The target was a DUF4258 domain-containing protein, or possibly one domain of it, and the binder was a 116-residue nanobody, numbered sequentially rather than by an antibody scheme.

Target sequence: MDIEAIRKAIILNCYEISQHAEREWHNDYLMLADLENAVLTGEIIEMYPDDPRGASCLISGKTTDRSPVHIVIGFLPKGWIRFITVYVPDPNKWEPDWKTRIKR

Starting nanobody: EVKLVESGGGLVQPGGSLRLSCAASGSTSSLFVMGWYRQTPGKQRDLVADIFSSGRIIYGDSVKGRFTISRDNTKNTVYLQMNSLKPEDTAVYYCYGAAYNKDTYWGQGTQVTVSS

Predicted complex (target, then binder):
């Protein structure tokens, strides 16, 4: 599944939200529109084909007010997706582009 | 406002071929994807094929290698060439399109029946 298929799922409301992801975005004072914007304008930066929760990927995007957010998206049958987790990326672990991990 | 007009459905024998067409009119430049879904009675619509404005194509698993989606940019028309048809391909086939503002558009559907 690629970014265009994920964005299509967002547009068609073909997605599920895990309880973990819902708690994460509430704790970070995010709204669903912020997550949708991040997917619609962001990009896949890592792929996790062997994720025990099923194949997934990491998207780096921005909220509606341009704050960085990372979203783990799981792939479901029939073009559905799942929001697995949501977090604000740690500036000590990510370069200023929010897409490149800081090397040690 | 996009209008989608489908054509090309019908009855065909197993192993046969059929070509569906979907002509789009109106604000078609707003569409980032067009494609086909199909539905059998009592089931949800299943993805058959997508063609994105980027030119990327995605097929449903059950039709890969047998169906080909294409687009004529000069006519704003999307085609579905269906080869090696099987009885399980029997369904109503719907053309659809989606825009970035979350508007979605559906044709009325065209019946494809694969039966001996």
């Amino acid at each position: 599944m690629d970014i265009e298929a994920i964005r299509k799922a967002i547009i068609l409301n073909c997605y599920e939200i895990s309880q973990h992801a819902e708690r994460e975005w509430h704790n970070d004072y995010l709204m669903l529109a912020d997550l949708e914007n991040a997917v619609l304008t962001g990009e896949i930066i890592e792929m996790y084909p062997d994720d025990p929760r099923g194949a997934s990927c990491l998207i780096s995007g921005k909220t509606t007010d341009r704050s960085p957010v990372h979203i783990v998206i799981g792939f479901l049958p029939k073009g559905w997706i799942r929001f697995i987790t949501v977090y604000v990326p740690d500036p000590n672990k990510w370069e200023p582009d929010w897409k490149t991990r800081i090397k040690r | 406002e996009v209008k989608l007009v489908e054509s090309g459905g019908g009855l065909v024998q197993p192993g046969g071929s059929l070509r569906l067409s979907c002509a789009a009119s109106g604000s078609t430049s707003s569409l980032f994807v067009m494609g086909w879904y199909r539905q059998t009675p009592g089931k949800q619509r299943d993805l058959v094929a997508d063609i994105f404005s980027s030119g990327r194509i995605i097929y449903g698993d059950s039709v890969k290698g047998r169906f080909t989606i294409s687009r004529d940019n000069t006519k704003n028309t999307v085609y579905l060439q269906m080869n090696s048809l099987k009885p399980e391909d029997t369904a109503v086939y719907y053309c659809y399109g989606a825009a970035y503002n979350k508007d979605t558009y559906w044709g009325q559907g065209t019946q494809v029946t694969v039966s001996s």

The site centred on the target's N-terminal helix, which carries charged E4, R7 and K8 beside hydrophobic I11 and L12, with D2, N13, E36 and L40 nearby. All structures and binding effects here came from prediction, not laboratory measurement. Each mutant of the nanobody was compared with the parent sequence, the best design up to that point.

The first mutant was A99T+K102R, in CDR3. A99 grazed target I11, while K102 packed against I11, hydrogen-bonded to N13 and formed a salt bridge with E36. Predicted binding was essentially unchanged, and the parent sequence stayed. R102 kept the bridge and traded target I11 and N13 for L40, suggesting that either positive side chain could serve.

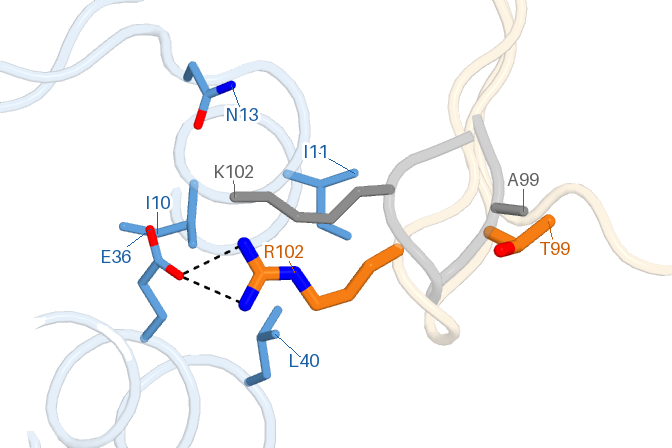
K102R and A99T near target I11, N13, E36 and L40, with old side chains gray, new ones orange and target residues blue. Dashes in these pictures mark polar contacts in a single prediction; the text follows the consensus of the predictions, so the two can differ.

D50Y+Y100F+K102L altered the salt-bridge partners of target K8 (D50) and E36 (K102), plus a light contact with I11 (Y100). It ranked far lower and had no reliable pose. Losing both charge pairs was the likely cause.

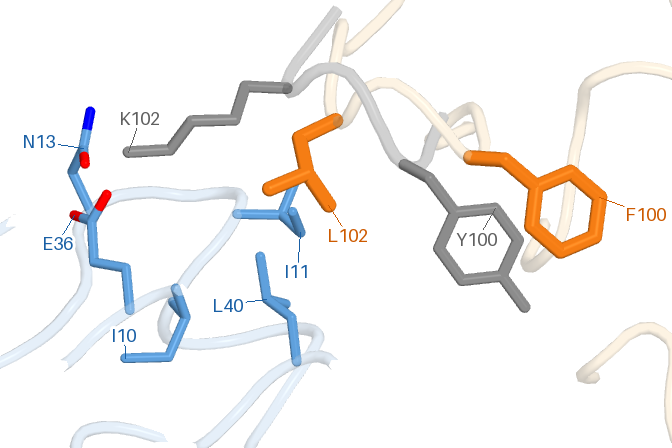
K102L and Y100F overlaid on the parent's pose, near target I11, N13 and E36.

In F52L+A98P+A99N, the original CDR2 phenylalanine lay against target E4 and K8, and both alanines brushed I11. The predicted effect was strongly negative, with no dependable placement. Leucine may have covered the helix less well, or proline may have distorted CDR3.

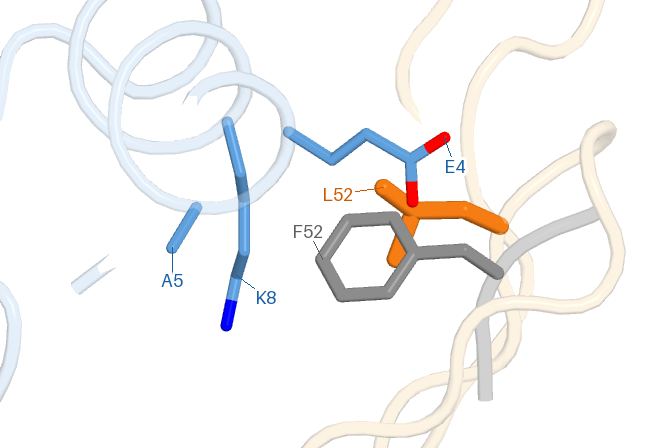
F52L beside target E4, A5 and K8.

F32L+F52T replaced two rings: F32 in CDR1, against target K8 and I11, and F52, against E4 and K8. This mutant scored far below the parent sequence and found no convincing pose. Broad aromatic faces probably suited the hydrocarbon stems of those charged residues better.

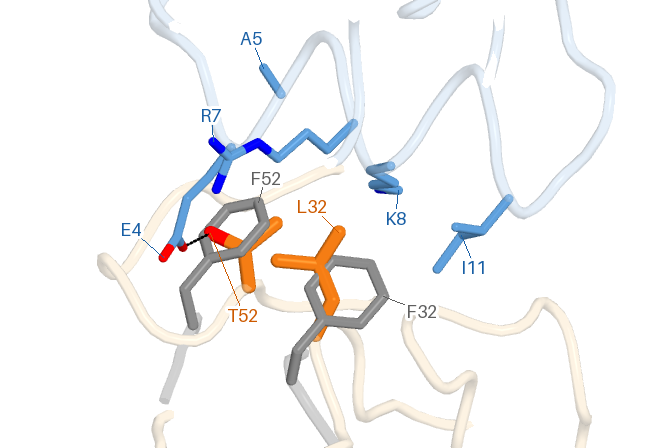
F32L and F52T with target E4, K8 and I11.

F32E+F52K+A98W put charges at the same two positions and enlarged the alanine beside target I11. It was predicted to bind much more weakly, and its position was uncertain. Any new charge pairing apparently could not offset the lost packing or the bulk of tryptophan.

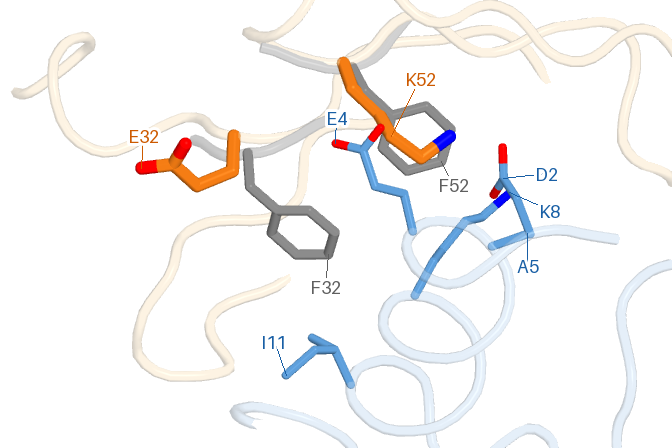
F52K and F32E overlaid on the parent's pose, near target E4, K8 and I11.

S54A+Y100F removed two hydroxyls, from a serine hydrogen-bonded to target E4 and a tyrosine grazing I11. It ranked level with the parent sequence, which was retained. A54 only brushed target E4, and F100 lightly touched I11 and L40, so neither hydroxyl seemed essential.

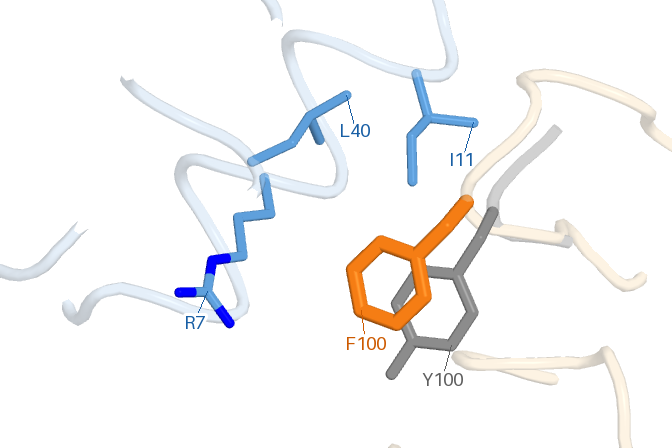
Y100F near target R7, I11 and L40.

F32L+I58S+T104K changed the ring on target K8 and I11, an isoleucine skimming D2 and A5, and a threonine packed against L12. It ranked lower, without a trustworthy pose. Loss of the ring may have mattered again, as may a lysine beside hydrophobic target L12.

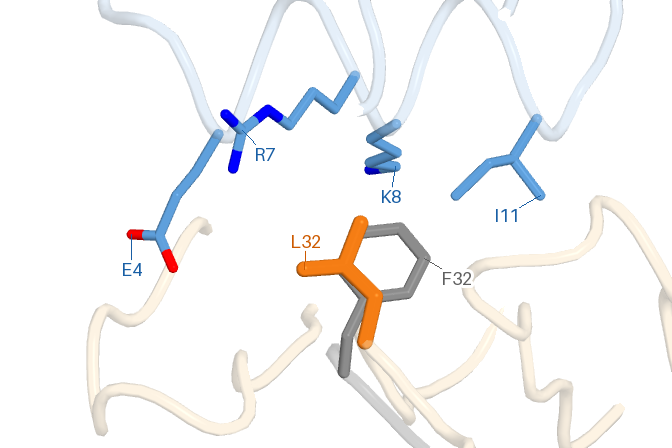
F32L with target E4, R7, K8 and I11.

I57P+I58V+Y100L involved peripheral residues: I57 had no steady contact, I58 skimmed target D2 and A5, and Y100 grazed I11. It was predicted to bind much more tightly and became the parent sequence. P57 and V58 made no steady contacts, L100 brushed target I11 and L40, and the binder's F32 shifted its packing from target K8 to E4. These contacts hardly explained the gain; proline may have stiffened CDR2, but no mutation was isolated.

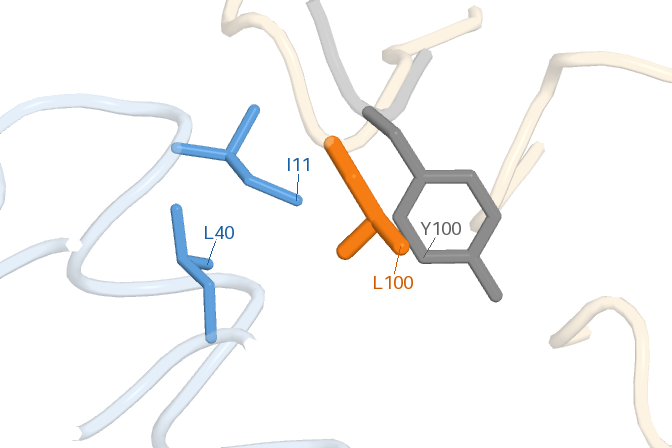
Y100L beside target I11 and L40.

Next came F52Y+R56P+Y96N. F52 packed on target E4 and K8, R56 formed salt bridges with D2 and E4, and Y96 hydrogen-bonded to K8 and lay against L12. The predicted effect was sharply negative, with no credible pose. Proline could not pair with the acids, and asparagine was probably too short to replace tyrosine.

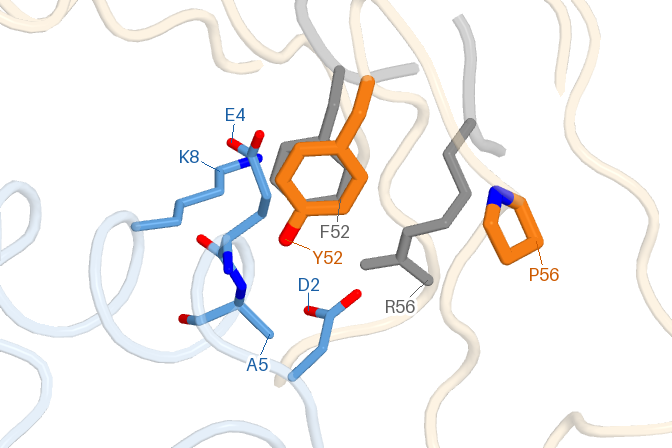
F52Y and R56P near target D2, E4 and K8.

F32Y+F52Y added a hydroxyl to each ring, with F32 now resting on target E4, R7 and I11, and F52 on E4 and K8. It scored above the parent sequence and replaced it, keeping P57, V58 and L100. Y32 held the same contacts, while Y52 packed only on target E4. Tyrosine may suit this charged surface by combining a flat ring with a polar tip, though no new hydrogen bond appeared.

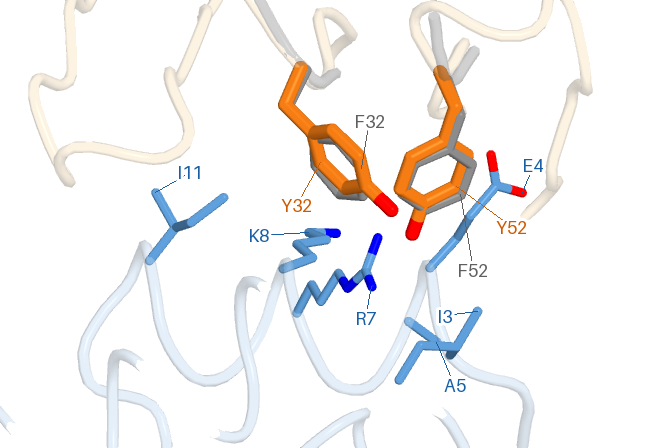
F32Y and F52Y with target E4, R7, K8 and I11.

R56K+Y96R+A98I altered the bridges to target D2 and E4, a hydrogen bond to K8, and light contacts with I11 and L12, respectively. It ranked far lower. The nanobody moved to a different pose, with K56 pairing with target D28, I98 against P91, and R96 making no steady contact. Repulsion between R96 and target K8 may have disfavored the original site.

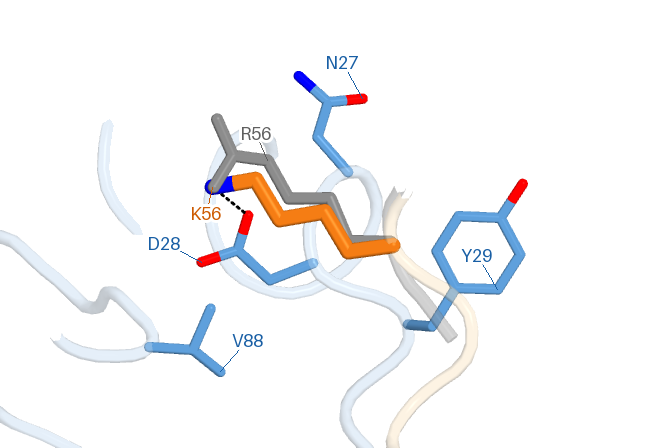
R56K near target N27, D28 and Y29, with the parent overlaid on the mutant's pose.

In Y32F+Y52R+R56H, the outgoing residues all met target E4, with Y32 also on R7 and I11 and R56 also bridging D2. Much weaker binding was predicted, and no pose was reliable. F32 had served before, so the lost ring at 52 and the shorter, mostly neutral H56 were likelier causes.

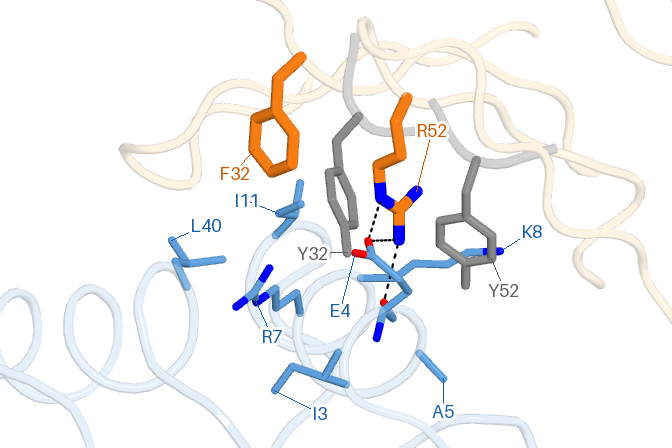
Y32F and Y52R near target E4, R7, K8 and I11.

D50F+Y52V+T104A replaced the aspartate paired with target K8, the ring on E4 and a threonine brushing I11 and L12. It scored well below the parent sequence, with no clear placement. As with D50Y, a bulky ring probably left target K8 without its countercharge, and valine offered less packing surface.

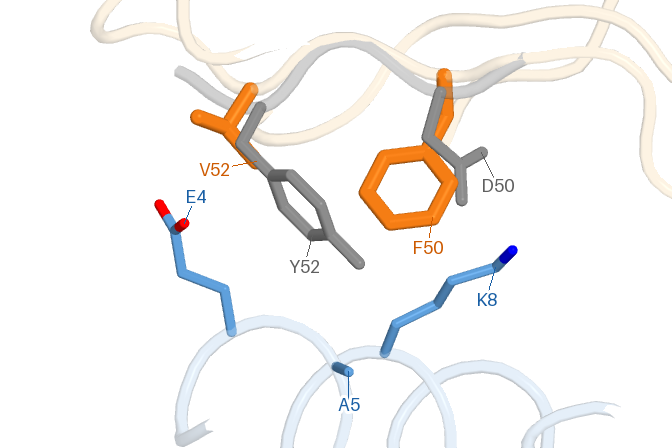
D50F and Y52V overlaid on the parent's pose, near target E4, A5 and K8.

Y52F+S54T+R56I changed the CDR2 residues around target E4, which had supplied packing, a hydrogen bond and salt bridges to both E4 and D2. The predicted effect was heavily negative and the pose uncertain. Since F52 and the loss of the serine's bond had both been tolerated, R56I was the main suspect.

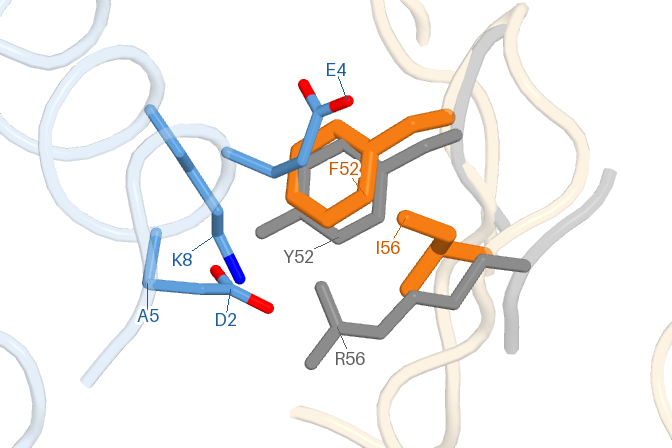
Y52F and R56I with target D2, E4 and K8.

Y52D+Y96Q exchanged the tyrosines that packed on target E4 and hydrogen-bonded to K8. It ranked much lower and lacked a dependable pose. Aspartate would be expected to repel target E4, and glutamine may not have reached K8.

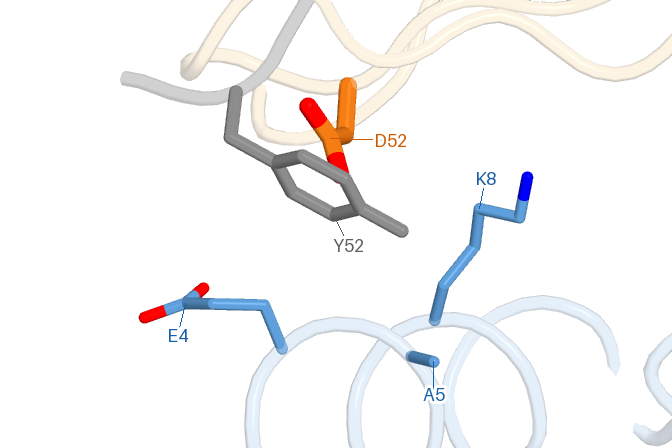
Y52D beside target E4, A5 and K8.

R56L+Y96G replaced the arginine bridging target D2 and E4 and the tyrosine bonded to K8. It was predicted to bind far more weakly, with no convincing placement. Neither new residue had a polar side chain, which probably left those charges less well satisfied.

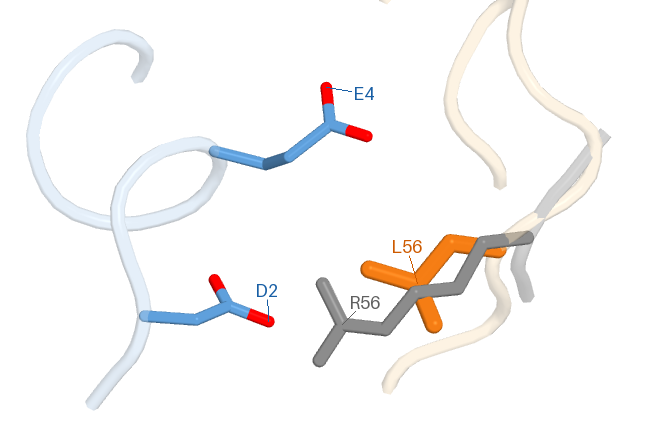
R56L near target D2 and E4.

The best design therefore carried F32Y+F52Y+I57P+I58V+Y100L. It ranked far above the start, with a moderately confident predicted interface.

Final nanobody: EVKLVESGGGLVQPGGSLRLSCAASGSTSSLYVMGWYRQTPGKQRDLVADIYSSGRPVYGDSVKGRFTISRDNTKNTVYLQMNSLKPEDTAVYYCYGAALNKDTYWGQGTQVTVSS

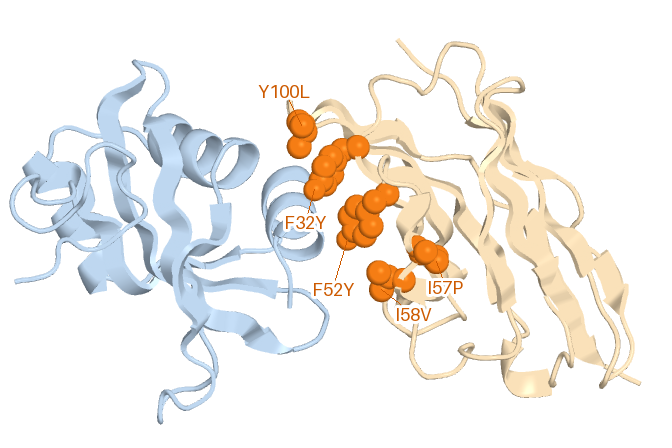
The final complex, with the target pale blue, the binder pale orange and side chains differing from the start as orange spheres.

The predictions favored aromatic rings at binder positions 32 and 52, best as a tyrosine pair, covering target E4, R7 and I11. They also favored complementary charges: R56 for target D2 and E4, D50 for K8, and lysine or arginine at 102 for E36. The binder's Y37 and Y96 added hydrogen bonds to target K8. Positions 54 and 100 looked more permissive, and P57, V58 and L100 were favored as a set. The changes to avoid were non-aromatic residues at 32 or 52, a ring at 50, and replacement of R56 or Y96, although each was seen only alongside other mutations.